# Side-chain edits in an antibody Fv against sigma-70 region 4

The binder covers a mostly helical surface of sigma-70 region 4 from Mycoplasmatota. In the starting model, the antibody's light chain (LC) lies along a helix near the target's N-terminus, the heavy chain (HC) lies against helices further along the sequence, and the two meet where one helix runs into a short loop. All structures and outcomes here are computed predictions, untested by experiment.

Target sequence: MQNKKSLENLHRYSVLFEKYKNFLTQNQRQVFELYFYNDLSYAEVAEILATTRTNAYDTVKKAISKLEKLDEKMTN

Starting Fv: VH: QVQLVQSGAEVKKPGASVKVSCKAFGYTSTNYFTHWVRQAPGQGLEWVGWIYPGSGRTNYAQKFQGRVTMTRDTSISTAYMELSRLRSDDTAVYYCARNHVLGLGFDIWGQGTMVTVSS VL: DIQMTQSPSSVSASVGDRVTIACRASESVLVYLNWYQQRPGKAPQLLIYAASNLASGVPSRFSGSGSGTDFTLTINSLQPEDFATYYCQQYFYWPRTFGGGTKLEIK

A model of the two together, with the target as the first chain:
Amino acid sequence: MQNKKSLENLHRYSVLFEKYKNFLTQNQRQVFELYFYNDLSYAEVAEILATTRTNAYDTVKKAISKLEKLDEKMTN
Amino acid sequence: QVQLVQSGAEVKKPGASVKVSCKAFGYTSTNYFTHWVRQAPGQGLEWVGWIYPGSGRTNYAQKFQGRVTMTRDTSISTAYMELSRLRSDDTAVYYCARNHVLGLGFDIWGQGTMVTVSS
Amino acid sequence: DIQMTQSPSSVSASVGDRVTIACRASESVLVYLNWYQQRPGKAPQLLIYAASNLASGVPSRFSGSGSGTDFTLTINSLQPEDFATYYCQQYFYWPRTFGGGTKLEIK
Repeated sequence: MQNKKSLENLHRYSVLFEKYKNFLTQNQRQVFELYFYNDLSYAEVAEILATTRTNAYDTVKKAISKLEKLDEKMTN
Repeated sequence: QVQLVQSGAEVKKPGASVKVSCKAFGYTSTNYFTHWVRQAPGQGLEWVGWIYPGSGRTNYAQKFQGRVTMTRDTSISTAYMELSRLRSDDTAVYYCARNHVLGLGFDIWGQGTMVTVSS
Repeated sequence: DIQMTQSPSSVSASVGDRVTIACRASESVLVYLNWYQQRPGKAPQLLIYAASNLASGVPSRFSGSGSGTDFTLTINSLQPEDFATYYCQQYFYWPRTFGGGTKLEIK
């Protein structure tokens, strides 16, 4: 099981986020910041952004996936 | 006008507890974290923890785990920090501060509450 | 916990001078660094966020720069009201940690 908020993952995802955040939607950037930088639960993120817990979870996954794909392409 | 107003100074003996209040004016508390930061005399700033008033969820610095409890009463827009088993090195000014859930810094601070722990 | 080291611990300067204050993080915090100003007897106030962005209402004589582990706060053309202690704060890791402060004395 992947711990998305482990120290190693926070560092890795945050490096990617700072490199490529301009390619994310505003919603993806906000969800990323709330979930990772402010250490909020998916339920709390959903409440703040007026969405569902499932949508917050899916948005985190999509943001991470997009950042990883961008890094793969942009580094050669 | 946006402000945070804290309870008055406290003098306590070692082993006692203290509870400091922080009343919010002029904003919707569910859009902000409430942080607690302390400053010992002549020393720098030390983060104690935060509470999110929307859920009541808290996050404490490791140093304070087991001794600090942060709560809130949303009906009166007030956050509380309780520190137990006080010792002399807990003597400090205790600040509350707000941090917008989508923002990056602590933009409004309370005036501070001096807590003195002496025998 | 991430250690934040500020230098110098104090500095004396004259009105009109340029002052630079350094902040070093023990591990990279990317750009997640704030600066606060604390005047004697007052609560801190946010000055700069995300290493280089001025907070609302902050005069343009203040600027911040840096990323990773090394950051600076620069004050151009010091004014009498700039007499204060300045703190950096990282907000990349939990717990959020502050530097030890730099006391600026105006001659």

Binder residues carry the prefix HC or LC, and residues without a prefix belong to the target. Numbering is sequential along each chain and follows no antibody scheme. Each step edits the current lead, the best design so far, and is compared with it.

## The light chain beside E18 and D39

Step 1 makes the edit LC V31L in CDR-L1, where the valine only grazes E18. With this edit, the binder is predicted to grip the target about the same. The leucine variant cannot be placed reliably, so its contacts offer no explanation. The starting design remains the current lead.

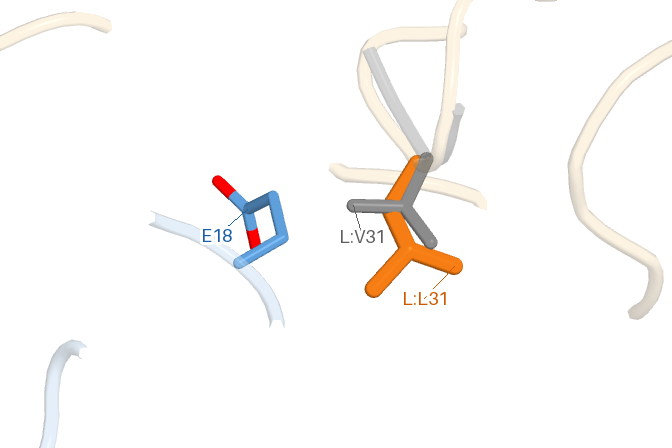
LC V31L beside target E18, with the old side chain in gray, the new one in orange and the target residue in blue. The close-ups each come from a single predicted structure, whose polar contacts are dashed; the description keeps to bonds found in a majority of the models.

Step 2, LC W94H, replaces a CDR-L3 tryptophan that rests against N38 and D39. Incorporating it is expected to reduce affinity, and the tryptophan stays. The model gives no dependable position for the histidine, but its smaller ring plausibly covers less of the junction between helix and loop.

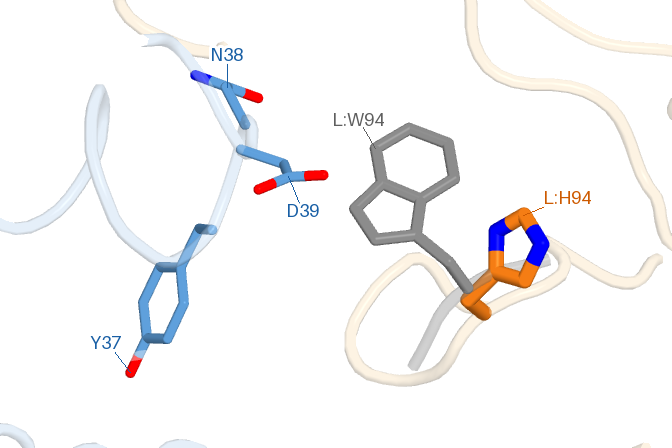
LC W94H with target Y37, N38 and D39.

## The helix end at Y37 and N38

Step 3, HC N99Q, alters a CDR-H3 asparagine that has no consistent contact with the target. The prediction is a better binder, and it becomes the current lead. The glutamine forms a hydrogen bond to N38. Both side chains end in an amide, so the extra methylene probably supplies the reach that asparagine lacks.

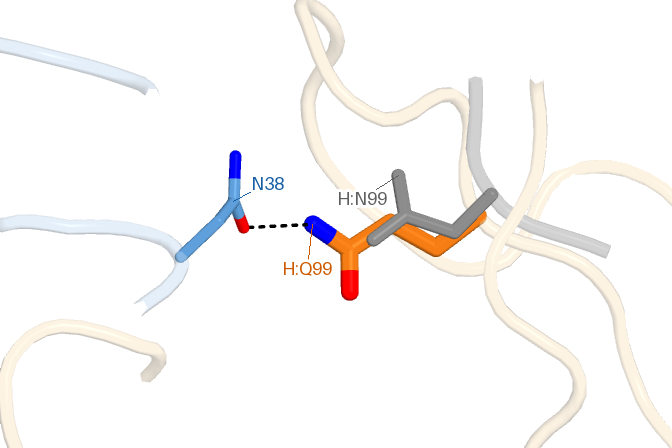
HC N99Q beside target N38.

Step 4, LC Y32L, replaces a CDR-L1 tyrosine that lies against E18 and Y37 and hydrogen-bonds to both. With leucine here, the modelled binder grips the target far better, and the edit is carried forward. The leucine keeps the packing against Y37 without the hydrogen bonds. Nearby, LC L30 gains contact with E18, while HC V101 loses L34. A compact nonpolar side chain may simply fit this space better than an aromatic ring, and hydrogen bonds can be worth little when water could make them instead.

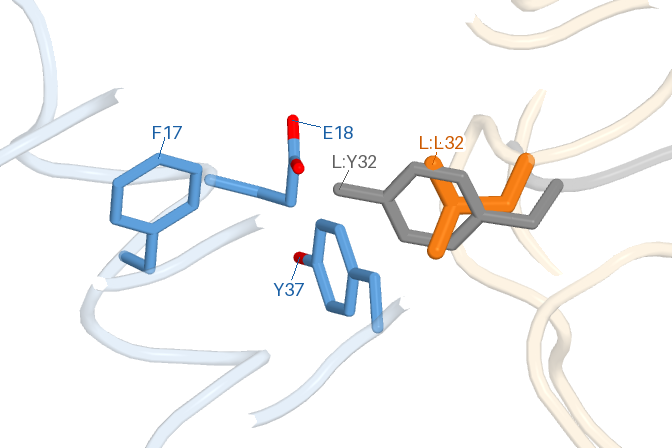
LC Y32L with target F17, E18 and Y37.

Step 5, HC F33I, changes a CDR-H1 phenylalanine that sits against N38 and L40. Incorporating it is predicted to leave affinity essentially unaltered, and the current lead stands. The isoleucine touches N38 but not L40, while HC Y52 picks up E44 and HC V101 regains L34. These gains may offset the loss.

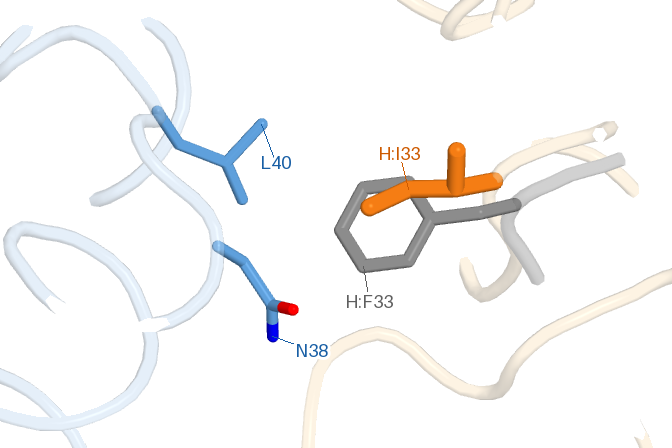
HC F33I with target N38 and L40.

Step 6, LC R96L, replaces a CDR-L3 arginine that hydrogen-bonds to the backbone of Y37. The computed result is a far worse binder, and the edit is dropped. No reliable arrangement emerges for the variant. A leucine side chain cannot donate a hydrogen bond, so loss of the backbone link is a likely cause.

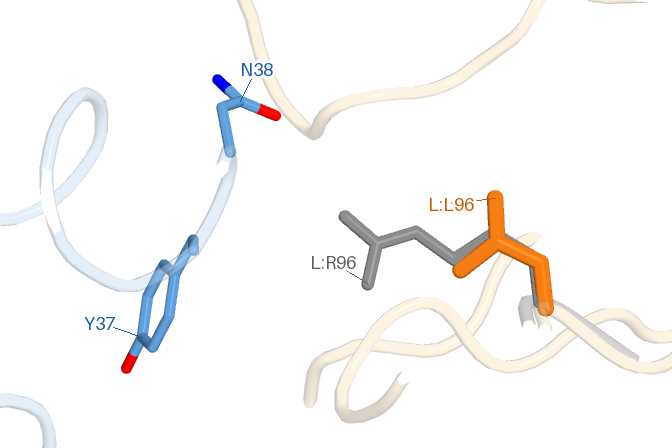
LC R96L, laid onto the earlier design's pose, with target Y37 and N38.

## CDR-L3 on the N-terminal helix

Step 7, LC F92N, exchanges a phenylalanine nestled among L10, H11, S14 and Y37. With asparagine, the binder is predicted to grip the target far worse, so the current lead is unchanged. The variant's placement is uncertain, but a small polar amide probably cannot fill the space where the ring bridges two target helices.

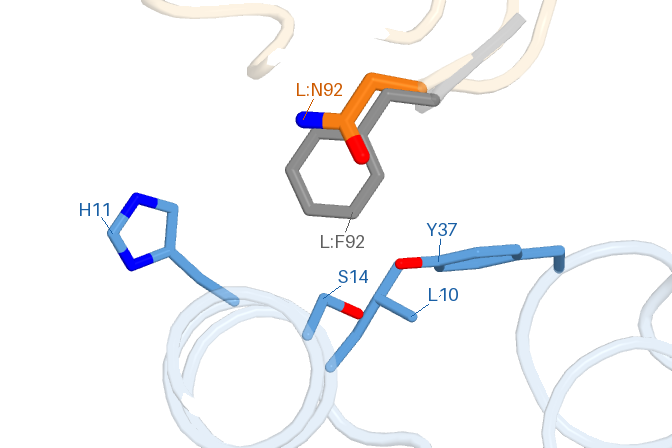
LC F92N, laid onto the earlier design's pose, with target L10, H11, S14 and Y37.

Step 8, LC F92Y, adds a hydroxyl to that same bridging ring. Incorporating it is expected to reduce affinity sharply, and it is not kept. The tyrosine still lies against L10 and S14 and hydrogen-bonds to the side chain and backbone of H11, but it no longer packs against H11 or Y37. Accommodating the hydroxyl seems to pull the ring from its seat, at a cost the new bonds do not repay.

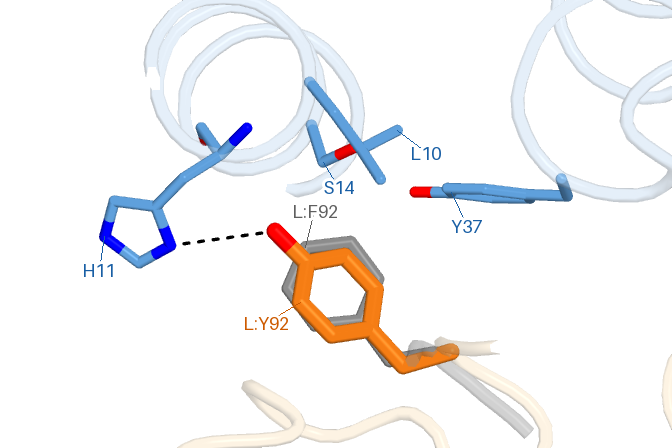
LC F92Y with target L10, H11, S14 and Y37.

Step 9, LC Y93R, replaces the neighbouring tyrosine, which leans on L7. The prediction is a far worse binder, and the tyrosine stays. The arginine only brushes L7, L10 and H11, and LC F92 loses contact with L10. A flexible, charged side chain is probably a poor partner for the nonpolar L7, and the tyrosine may also steady its neighbour.

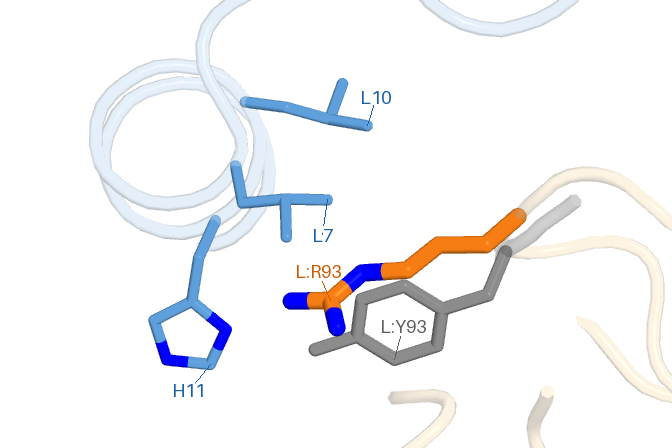
LC Y93R with target L7, L10 and H11.

## CDR-H2 across D39 to E44

Step 10, HC R57W, replaces an arginine that forms a salt bridge with E44, hydrogen-bonds to the backbone of D39 and lies against L40 and E44. With tryptophan, the modelled grip is far weaker, and the edit is set aside. The ring rests on E44, E47 and I48 but makes neither polar link. HC S55 also loses its hydrogen bond to E44, and LC L30 its contact with E18. On this acidic patch, bulk apparently cannot stand in for positive charge.

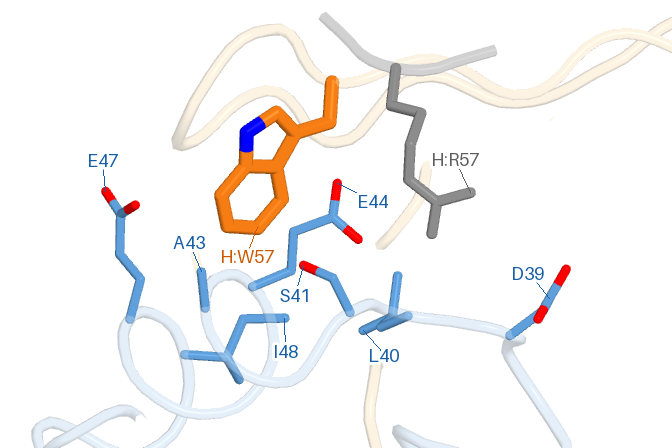
HC R57W with target D39, L40, E44, E47, I48 and their neighbours.

## The light chain around S14 and Y37

Step 11, LC L30F, enlarges a leucine that contacts S14, V15 and E18. Incorporating it is predicted to reduce affinity greatly, and the leucine is retained. The phenylalanine keeps V15 and E18 but loses S14. In CDR-L3, LC F92 parts from H11 and Y37, and LC W94 from N38, although HC V101 gains L34. The larger ring may prop the light chain away from the target.

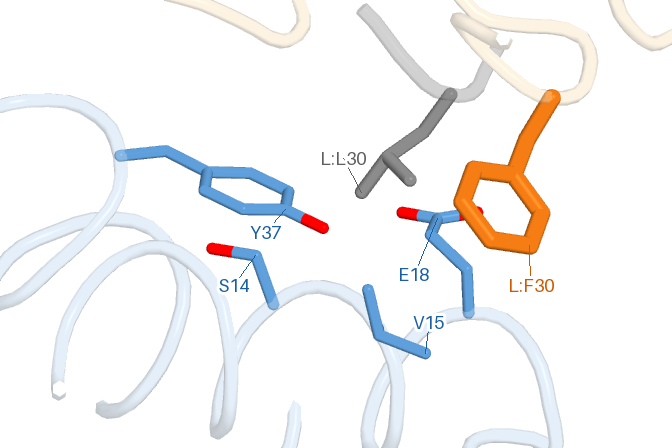
LC L30F with target S14, V15, E18 and Y37.

Step 12, LC F92T, returns to the ring that touches L10, H11, S14 and Y37. The computed outcome is a far worse binder, which is discarded. The threonine cannot be positioned with confidence. Together with the asparagine and tyrosine variants, this suggests that the site needs a side chain that is both large and nonpolar at its tip.

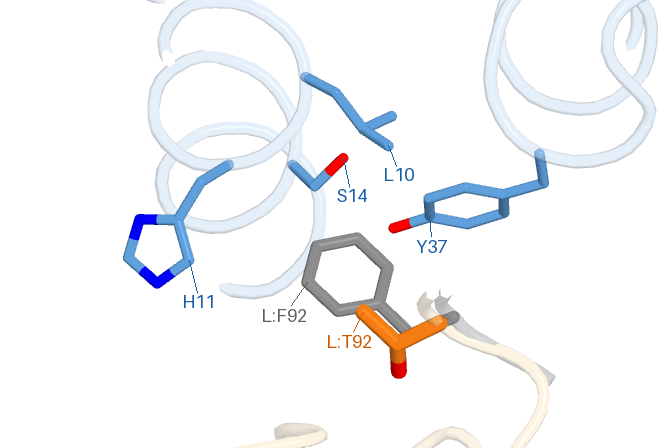
LC F92T, laid onto the earlier design's pose, with target L10, H11, S14 and Y37.

Step 13, LC L32F, puts an aromatic ring in place of the leucine that rests on Y37. With this edit, the binder is expected to grip the target far worse, so the leucine stays. The model yields no trustworthy contacts for the ring. Because both phenylalanine and tyrosine trail leucine here, the ring's size or shape is a likelier obstacle than the tyrosine hydroxyl.

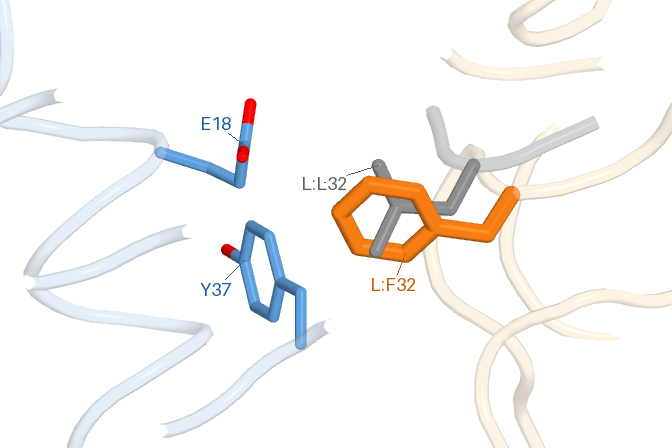
LC L32F with target E18 and Y37.

## CDR-H2 beside L40 and E44

Step 14, HC W50L, trims a tryptophan that lies against L40. Incorporating it is predicted to boost affinity, and the variant becomes the current lead. The leucine makes no lasting contact with the target, so direct contacts do not explain the gain. Removing bulk may let the surrounding loops settle more comfortably.

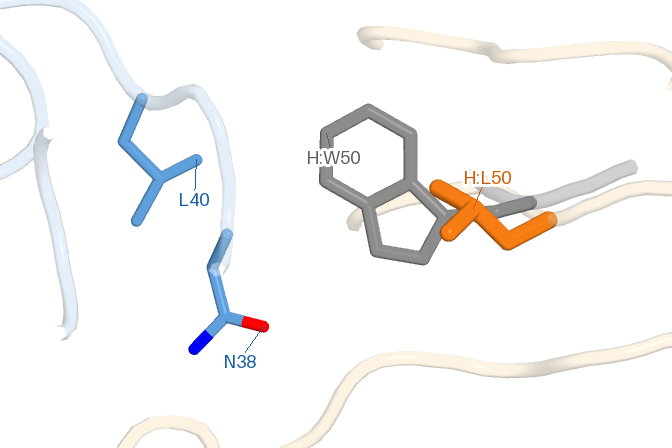
HC W50L with target N38 and L40.

Step 15, HC R57Q, replaces the arginine whose contact in this lead is the salt bridge with E44. The prediction is a far worse binder, and the arginine is kept. The glutamine only skims E44, and the binder shifts on the target. A neutral amide probably cannot hold the carboxylate as the longer, charged arginine does.

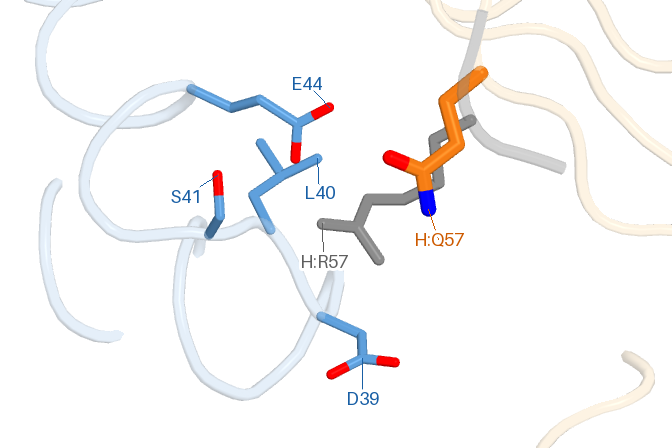
HC R57Q with target D39, L40, S41 and E44.

Step 16, HC R57H, puts histidine in place of the same partner of E44. With it, the binder is computed to grip the target far worse, and the current lead stands. The binder again moves, and the histidine ends up against I48. Histidine is short and mostly uncharged at neutral pH, so the result fits the inference that the salt bridge anchors this side of the interface.

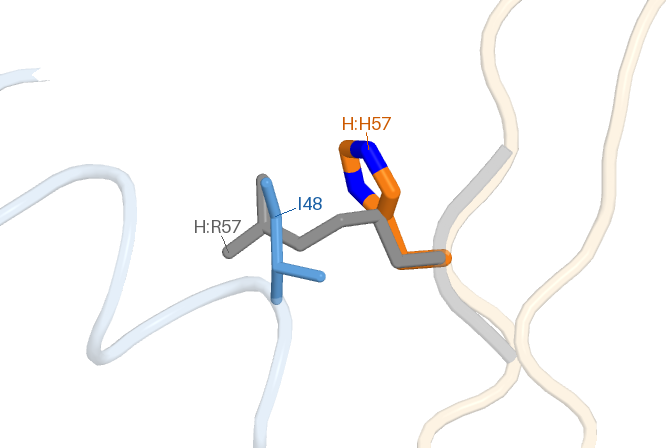
HC R57H with target I48, the old binder laid onto the new pose.

## CDR-L3 at the Y37 backbone

Step 17 repeats LC R96L, now in the lead carrying HC W50L, where the arginine still hydrogen-bonds to the backbone of Y37. Incorporating it is again expected to reduce affinity greatly, and it is not adopted. The leucine finds no stable partner on the target, LC F92 loses Y37, and LC W94 loses N38. HC Y52 gains contact with E44 and LC Y93 with L10, and LC Y91 hydrogen-bonds to N38, but these do not compensate. The arginine likely helps hold CDR-L3 against the helix end.

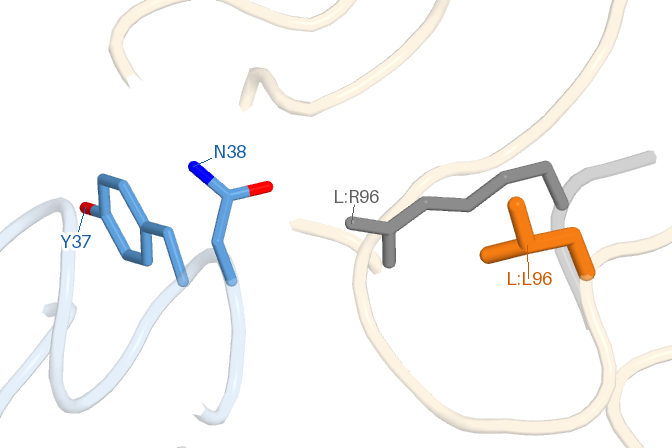
LC R96L in the design carrying HC W50L, with target Y37 and N38.

## The whole interface

The best design overall is HC N99Q + HC W50L + LC Y32L. It is predicted to bind far better than the starting Fv, and its interface is modelled with confidence.

Final Fv: VH: QVQLVQSGAEVKKPGASVKVSCKAFGYTSTNYFTHWVRQAPGQGLEWVGLIYPGSGRTNYAQKFQGRVTMTRDTSISTAYMELSRLRSDDTAVYYCARQHVLGLGFDIWGQGTMVTVSS VL: DIQMTQSPSSVSASVGDRVTIACRASESVLVLLNWYQQRPGKAPQLLIYAASNLASGVPSRFSGSGSGTDFTLTINSLQPEDFATYYCQQYFYWPRTFGGGTKLEIK

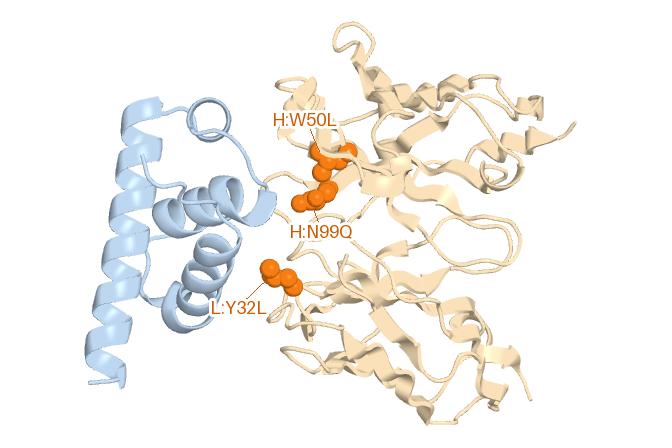
The whole final complex, with the target in pale blue, the binder in pale orange and the side chains that differ from the start as orange spheres.

Along the N-terminal helix and around Y37, the predictions favor closely fitted, largely nonpolar packing. This means phenylalanine at LC 92 between the helices, tyrosine at LC 93 against L7, and leucine over an aromatic ring at LC 30 and LC 32. Tryptophan is preferred to histidine at LC 94, over N38 and D39.

From Y37 to E44, they favor polar side chains long enough to reach specific partners: arginine at LC 96 for the Y37 backbone, glutamine at HC 99 for N38, and arginine at HC 57 for E44. HC 50 does better with leucine than with tryptophan, while LC 31 and HC 33 tolerate the nonpolar swaps tried.

The predictions argue against removing either arginine, crowding LC 30 or LC 32 with a ring, making LC 92 polar, or putting arginine at LC 93. Added hydrogen bonds alone are a poor guide on this surface, since at both LC 32 and LC 92 the favored side chain is one that makes none.